Minibinder design against a Methylobacterium GAD-like domain-containing protein

Target sequence (possibly one domain of the protein): MATEKYESDFDELVADRNPSIVRNFSYEGENDIPEHLKYMWSKVGISSWEGGTFWTCDPAMVWGAIEDSLERKKLLKASECVPYAISAFGSVFAWNEMLGVIRFEFQRGRIISFNNPDNLKK

Starting minibinder, 92 residues: SLLSDEDKRVLNEDIPKIIDEINNIGKLDLKKQRLYVDSSEDKRIIRDKVVIIVQKLRNILDGRTPTPEQQEKIDEIINLLDIFIPSVLLGN

The predicted pose of the binder on its target:
């Protein structure tokens, strides 16, 4: 997605939805992440959206759960995932360079790739 | 406590109707786990509907224990919400 179009669309989303910003945040880890995630965090940091429907998050907030979910997976390592959002029902959304956006459904023990039709299930 | 008759109606009628409205606006691809939405206006409409579903589901589950059949329906709804949210709220 073109950087200028994403930033414009995201600015409109923030203005329309007015998330509750808890604190500033920028990603300082070693993984390459998309420019749109850097922009998101630069604009809304760690924030709650729609009365807790979802949160943007600091990766550290969910790191232990992700490590636990991936402990026995050889194809996907926790160090390769950059979590950035949490849903109201406990799912965590993360970026992975090879798989794109992935979803950790801790309650159901599932890991799902949004850009790869093969699910990473337990 | 069990779901009330009103809670059951919300779960079995109101929420599915809103999901149908979302699917009439967007193009759900379950294989790719993505909802495709053509315009910013349609995304805005869907965002409002997703928020309503989340609010309704949280309300009917507050302090209540669904039956196994109800839990299965709830799990299906949560799976759809986990597709809709990133499609229209997270910029996927």
């Amino acid at each position: 997605m073109a950087t200028e179009k994403y930033e414009s669309d995201f600015d409109e989303l923030v203005a329309d939805r007015n998330p509750s910003i808890v604190r500033n945040f920028s990603y300082e880890g070693e993984n390459d992440i998309p420019e749109h995630l850097k922009y998101m965090w630069s604009k809304v940091g760690i924030s709650s959206w729609e009365g807790g429907t979802f949160w943007t998050c600091d990766p550290a907030m969910v790191w232990g759960a992700i490590e636990d979910s991936l402990e026995r997976k050889k194809l996907l390592k926790a160090s390769e995932c950059v979590p950035y959002a949490i849903s109201a029902f406990g799912s965590v959304f993360a970026w992975n360079e090879m798989l794109g956006v992935i979803r950790f459904e801790f309650q159901r023990g599932r890991i799902i790739s949004f850009n790869n039709p093969d699910n990473l299930k337990k | 406590s069990l779901l009330s008759d009103e809670d059951k109606r919300v779960l079995n009628e109101d929420i599915p109707k809103i999901i149908d409205e979302i699917n009439n606006i967007g193009k759900l691809d379950l294989k790719k786990q993505r909802l495709y939405v053509d315009s910013s206006e349609d995304k805005r409409i869907i965002r409002d509907k997703v928020v309503i579903i989340v609010q309704k589901l949280r309300n009917i589950l507050d302090g209540r224990t669904p039956t196994p059949e109800q839990q299965e329906k709830i799990d299906e709804i949560i799976n759809l919400l986990d597709i809709f949210i990133p499609s229209v709220l997270l910029g996927n």

The site on the target includes a largely hydrophobic strand surface (W49, T53, F54, F93 and V101) and loops carrying E50, G51, F89 and F114. Charged residues lie in two areas: D16 and R17 on a helix, next to L13, and the arginines R103, R108 and R110 around E105. The starting binder reaches the site mainly through helices 2 and 3. Helix 2 runs from the target's D16 and R17 to its F89, while helix 3 lies against the arginines and the aromatic surface.

All structures and outcomes here come from computational prediction, and none has been measured. Each variant is made from, and compared with, the baseline, meaning the best design up to that point. Changes always refer to binder residues.

Variant 1. With R58N+N79W in place, predicted binding is far weaker than for the baseline. In the baseline, R58 on helix 2 hydrogen bonds to the backbone of target G51 and lies against target F89, and N79 on helix 3 hydrogen bonds to target R103. The variant cannot be placed reliably on the target, so its contacts are unknown. Asparagine has less reach than arginine, and tryptophan may be too bulky for the charged surroundings of position 79, but either change could be responsible. Neither is kept.

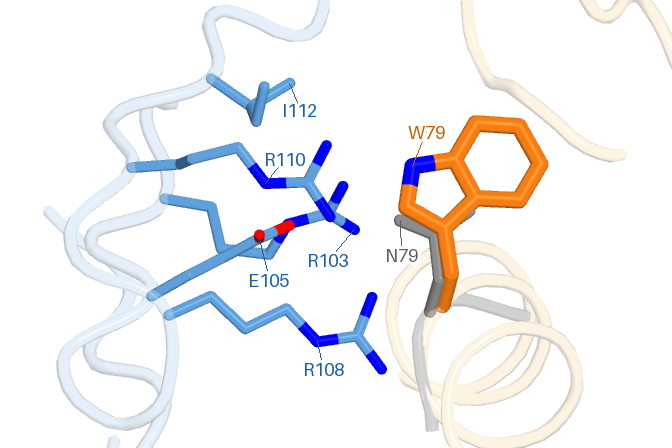
Binder change N79W near target R103, E105, R108, R110 and I112, with the old side chain in gray, the new one in orange and target residues in blue, as in all the close-ups. Here and below, any dashes link polar atoms that lie close in one sampled model; the text follows the consensus of the predictions, so the two can differ.

Variant 2. For K32R+V51I, the prediction is a loss of affinity. Loop position 32 only grazes target F114 before and after, with the arginine also brushing N115. On helix 2, I51 rests on target E50 just as valine did. Elsewhere, binder R44 gains a salt bridge to target E12, but binder D48 comes close to the like-charged target D16, and binder I85 loses its packing on target F54. These indirect shifts may account for the loss better than anything at the changed positions. The baseline stays.

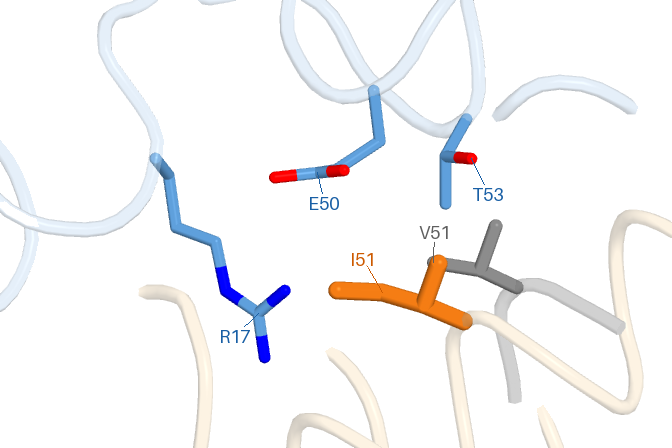
Binder change V51I with target R17, E50 and T53.

Variant 3. The modeled complex suggests that R44F+D48E loosens binding. Both positions are on helix 2, facing the target's charged helix. E48 preserves the salt bridge that aspartate made with target R17, whereas F44 merely lies against target D16, where arginine formed a salt bridge. An aromatic ring is a poor partner for a carboxylate, which makes R44F the likelier cause, although it is not tested alone. Both changes are dropped.

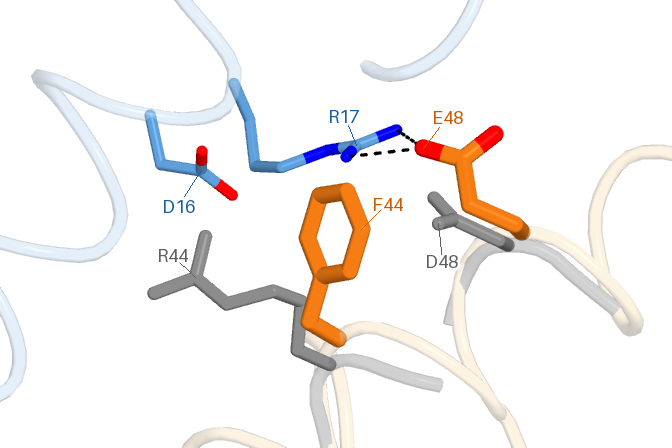
Binder changes R44F and D48E with target D16 and R17.

Variant 4. The binder with R47Q+L90W is predicted to underperform the baseline. R47 on helix 2 packs against target L13, while the shorter glutamine only skims L13 and R17. On helix 3, W90 extends leucine's contact with target F54 to Y84, A85 and F93. Binder L89 also reaches target L13, but binder L81 comes away from target F89. The wider aromatic contact apparently does not make up for the packing lost elsewhere, and the pair is not carried forward.

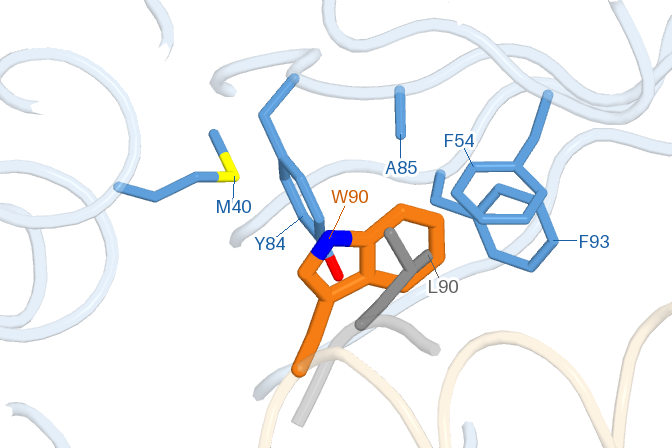
Binder change L90W with target M40, F54, Y84, A85 and F93.

Variant 5. With K31I+N79L, binding is expected to be weaker than the baseline's. Loop position 31 has only marginal contact with target P117 as either residue. L79 gives up asparagine's hydrogen bond to target R103 and sits loosely by E105, R108 and R110, whose charges a hydrocarbon side chain cannot satisfy. Binder D82 also loses its salt bridge to target R103, and binder Q33 its packing on target I112. The loss probably stems from this disruption around R103. The baseline is unchanged.

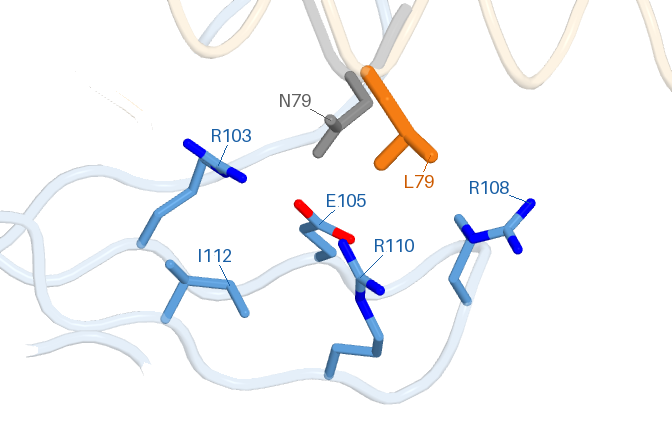
Binder change N79L with target R103, E105, R108, R110 and I112.

Variant 6. For I78Y+D82Y, the predicted outcome is a large loss of affinity. On helix 3 of the baseline, I78 packs on target F89, and D82 hydrogen bonds to target S91, lies against F93 and forms a salt bridge with R103. No dependable binding arrangement emerges for the variant. The tyrosines may crowd the middle of the interface, and D82Y also removes the acidic partner of target R103. These effects cannot be separated, and neither change is kept.

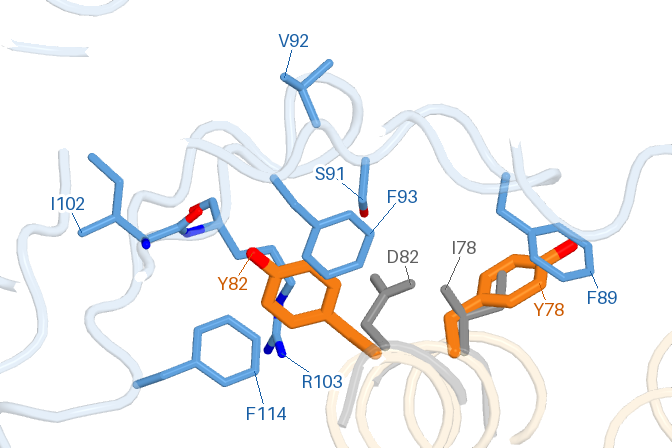
Binder changes D82Y and I78Y, laid onto the baseline's pose, with target F89, S91, V92, F93, I102, R103 and F114.

Variant 7. The model suggests that I85Y+L90M leaves binding about where it was. Both changes are on helix 3. Y85 retains isoleucine's packing on target T53 and F54, reaches S87 and hydrogen bonds to the T53 backbone. M90 keeps leucine's contact with target F54 and adds Y84, while binder L89 picks up target L13. The contacts do not explain why these additions bring no net benefit. The baseline stays.

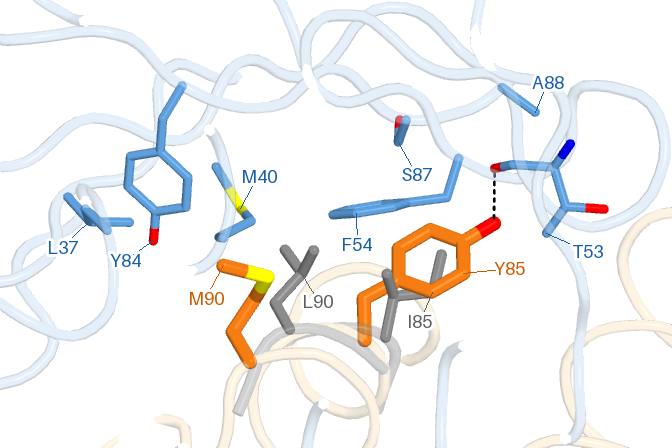
Binder changes I85Y and L90M with target L37, M40, T53, F54, Y84, S87 and A88.

Variant 8. The binder with S40Y+N92M is predicted to roughly match the baseline. On helix 2, S40 just brushes target D9, and tyrosine is equally tentative with E12 and L13. At the binder's C-terminus, methionine trades asparagine's contact with target V101 for L37 and Y84. Both positions lie on the fringe of the interface, where exchanging one contact for another plausibly matters little. Neither change is adopted.

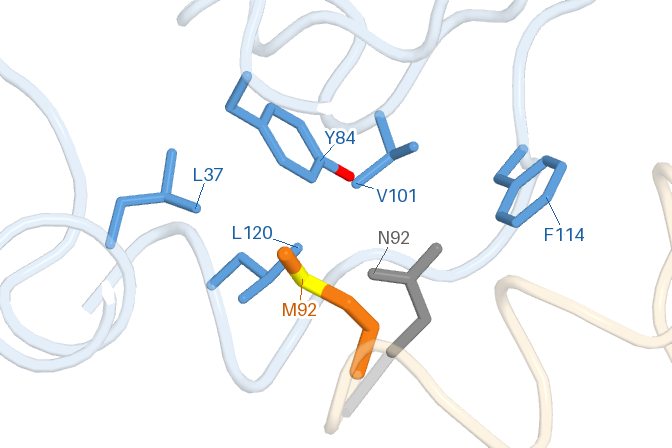
Binder change N92M with target L37, Y84, V101, F114 and L120.

Variant 9. With Q33G+N79D in place, predicted binding is stronger than for the baseline. Aspartate is about the size of asparagine, but its charge replaces the hydrogen bond to target R103 with salt bridges to R103, R108 and R110, at the price of lying near the acidic E105. On strand 2, G33 gives up glutamine's hydrogen bond to target R103 and its packing on I112. Binder L89 gains target W49, and binder L90 moves from target F54 to H36 and L37. Charge complementarity at position 79 is the most plausible source of the gain, though it is not isolated. This variant becomes the baseline.

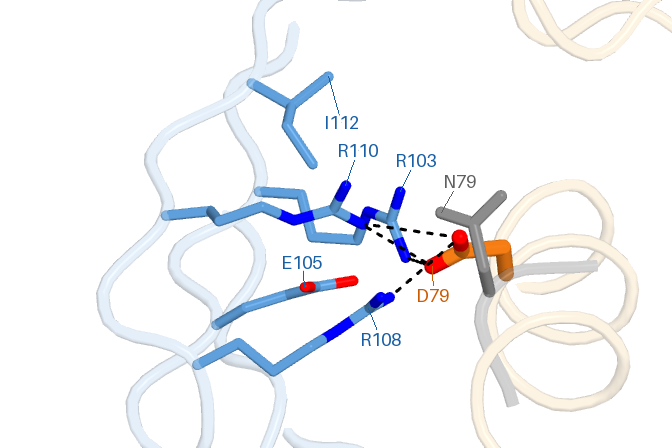
Binder change N79D with target R103, E105, R108, R110 and I112.

Variant 10. For D79N+D82Q, the prediction is a steep loss of affinity. Neutral amides replace the helix 3 aspartates that form salt bridges with the target's arginines, and the model no longer finds a trustworthy placement for the binder. N79 was tolerated in the starting design, where D82 and Q33 also engaged target R103. Here position 33 is glycine and both acids are gone, so the arginine cluster is probably left without an adequate partner. The baseline keeps both aspartates.

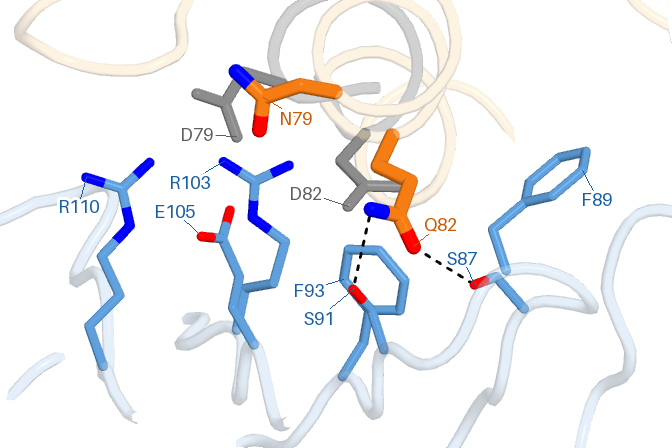
Binder changes D82Q and D79N with target S87, F89, S91, F93, R103, E105 and R110.

Variant 11. The modeled complex points to looser binding with R58L+D79S. L58 packs on target A88 and F89 but cannot make arginine's hydrogen bond to the G51 backbone. S79 hydrogen bonds to target E105 in place of the salt bridges to the arginines. The binder shifts on the target: its D82 loses the salt bridge to R103, its L89 leaves W49, and its L90 exchanges H36 for F54. The lost charge pairing is a likely cause, with a possible contribution from position 58. The pair is discarded.

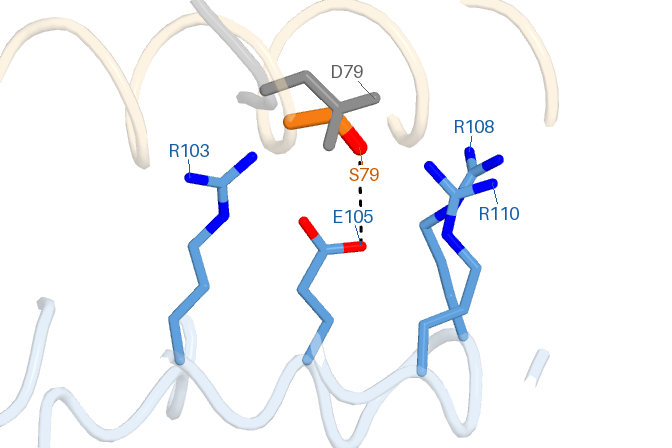
Binder change D79S with target R103, E105, R108 and R110.

Variant 12. The binder with R58Q+I85Y is expected to bind less well than the baseline. Q58 stays against target F89 but lacks the hydrogen bond to the G51 backbone. Y85 keeps target F54 and S87 and swaps F93 for T53, without the backbone hydrogen bond it made in variant 7. Binder L90 also loses target H36 and L37. The cost could lie at position 58 or in a poorer fit of helix 3 around the tyrosine. Neither change is kept.

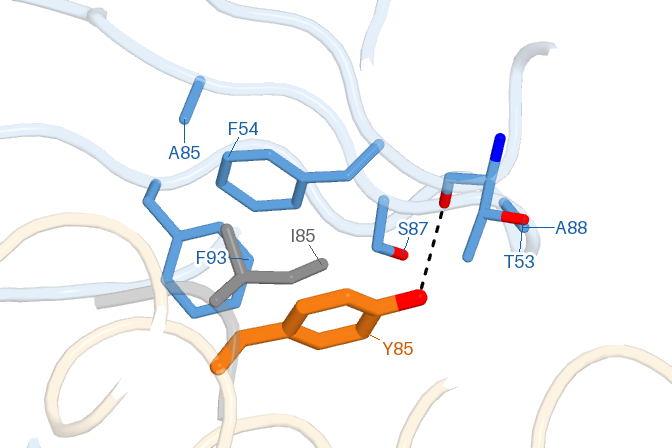
Binder change I85Y with target T53, F54, A85, S87, A88 and F93.

Variant 13. With R58K+P86F, predicted binding is stronger than the baseline's. K58 does what arginine did, hydrogen bonding to the backbone of target G51 and lying along F89. F86 keeps proline's contacts with target F93 and V101 and extends to F114. Binder D82 gains a hydrogen bond to target S87, binder I85 regains T53, and binder L90 returns from H36 and L37 to F54, while binder L89 leaves W49. P86F seems the likelier contributor, since it covers more hydrophobic surface and removes a proline that could distort helix 3. Both changes enter the baseline.

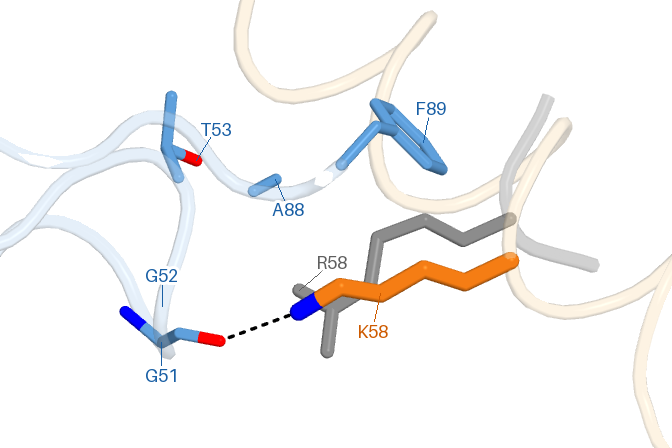
Binder change R58K with target G51, G52, T53, A88 and F89.

Variant 14. For G33E+L89Y, the predicted outcome is a large gain of affinity. Where glycine hardly reached the target, E33 forms a salt bridge with R103 and packs on I112 and F114. On helix 3, L89 rested on target F54 alone, whereas tyrosine also covers L13, W49 and E50 and hydrogen bonds to E50. Binder R44 recovers its salt bridge to target D16 as well. Each new side chain pairs packing with a well-matched polar contact, so both may contribute. This is the new baseline.

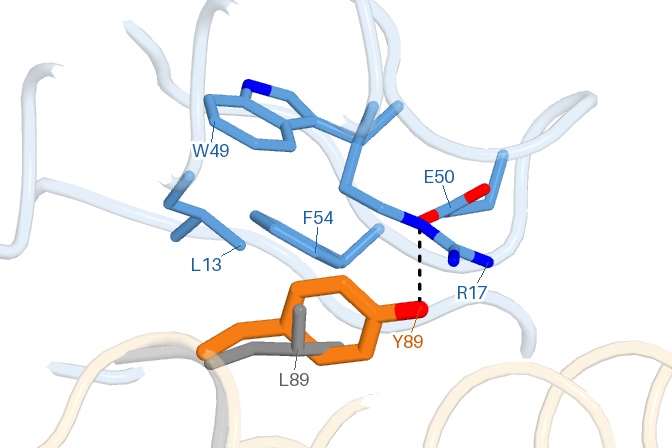
Binder change L89Y with target L13, R17, W49, E50 and F54.

Variant 15. The model suggests that D82G+F86L makes little difference to binding. G82 gives up aspartate's hydrogen bonds to target S87 and S91 and its salt bridge to R103, while L86 covers target F93, V101 and F114 as phenylalanine did. Binder D79 trades its salt bridge to target R103 for a backbone hydrogen bond. Binder E33 adds a salt bridge to target R110 but leaves F114, which binder R34 picks up, and binder Y89 loses target W49. Unlike variants 6 and 10, this one has E33 to pair with R103, and glycine adds no bulk, which may explain why D82 can be spared. The baseline stays.

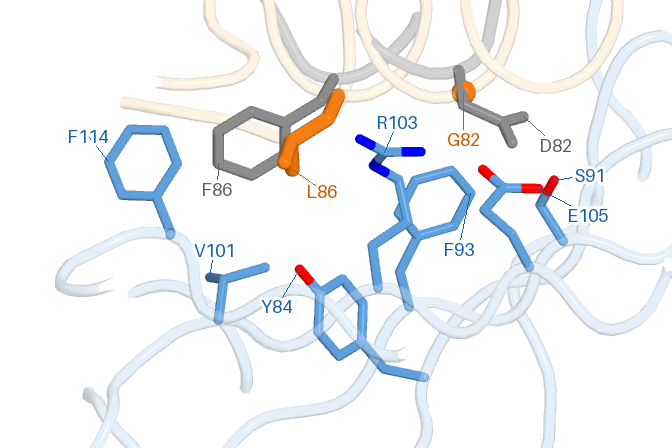
Binder changes F86L and D82G with target Y84, S91, F93, V101, R103, E105 and F114.

Variant 16. The binder with K58A+D75N is predicted to be on a par with the baseline. A58 loses lysine's hydrogen bonds to the backbone of target G51 and G52 and most of its contact with F89. On helix 3, N75 only grazes target Q107 and R108, against which aspartate packed. Neither set of contacts appears essential in this baseline, which cautions against blaming the losses in variants 1, 11 and 12 on position 58 alone. The changes are not adopted.

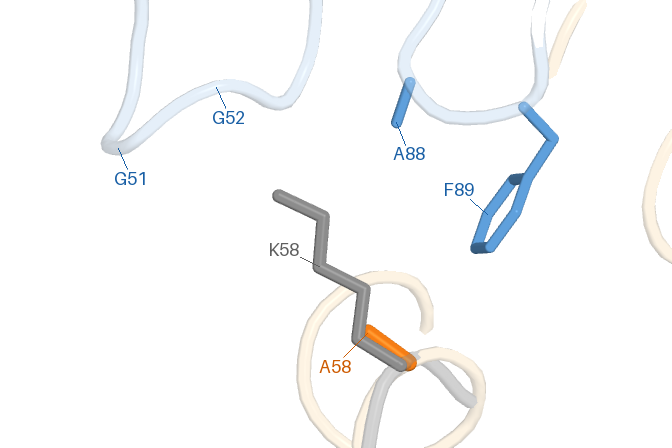
Binder change K58A with target G51, G52, A88 and F89.

Variant 17. With D48K+Q55L in place, predicted binding is about the same as the baseline's. The charge reversal removes the salt bridge between binder D48 and target R17, and Q55, also on helix 2, had only brushed target G51. Neither new side chain makes lasting contact with the target. Binder R47 also loses target R17, and binder Y89 loses W49. The salt bridge seems to add little, perhaps because it is exposed to solvent. The baseline is retained.

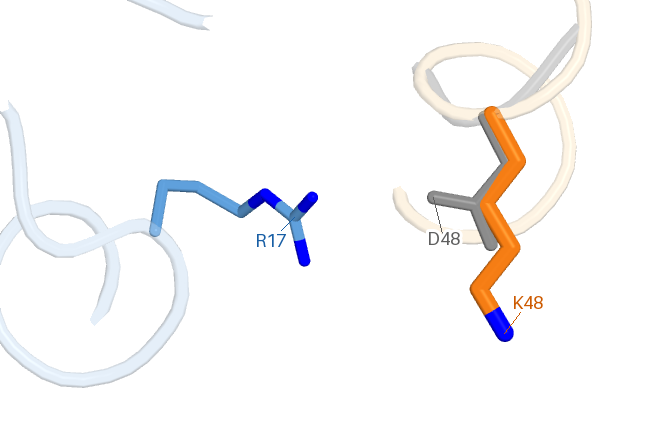
Binder change D48K with target R17.

The best design overall is variant 14, which differs from the start by Q33E+R58K+N79D+P86F+L89Y. Its predicted binding is far stronger than the starting design's, and its interface is modeled with confidence.

Final sequence: SLLSDEDKRVLNEDIPKIIDEINNIGKLDLKKERLYVDSSEDKRIIRDKVVIIVQKLKNILDGRTPTPEQQEKIDEIIDLLDIFIFSVYLGN

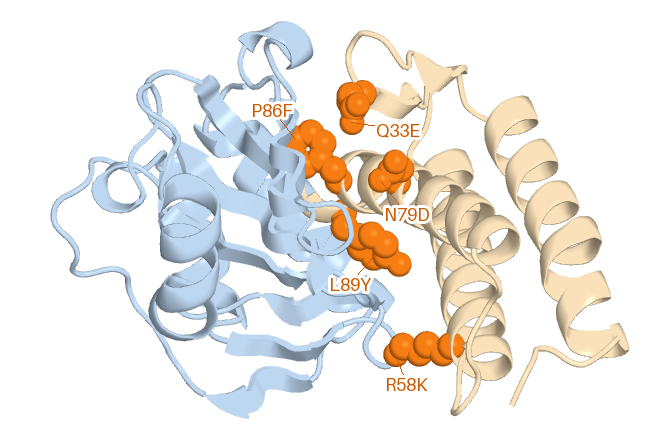
The whole final complex, with the target in pale blue, the binder in pale orange and the side chains that differ from the start as orange spheres.

The predictions favor a binder that brings negative charge to target R103, R108 and R110, here through E33, D79 and D82. They also favor hydrophobic cover on the neighboring surface: phenylalanine, or perhaps leucine, at binder position 86 over target F93, V101 and F114, and tyrosine at 89, which spans target L13, W49 and F54 and hydrogen bonds to E50. Binder V54, L57, I78 and L81 pack around target F89, and binder I85 and L90 on target F54. On helix 2, the predictions lean toward keeping R44 opposite target D16 and R47 against target L13, while positions 40, 48, 55, 58, 75 and 92 each tolerate a substitution. Because the changes come in pairs, these preferences are inferences. The predictions argue against bulky or hydrophobic residues at 79, tyrosines at 78 and 82 together, and leaving the target's arginines without an acidic partner.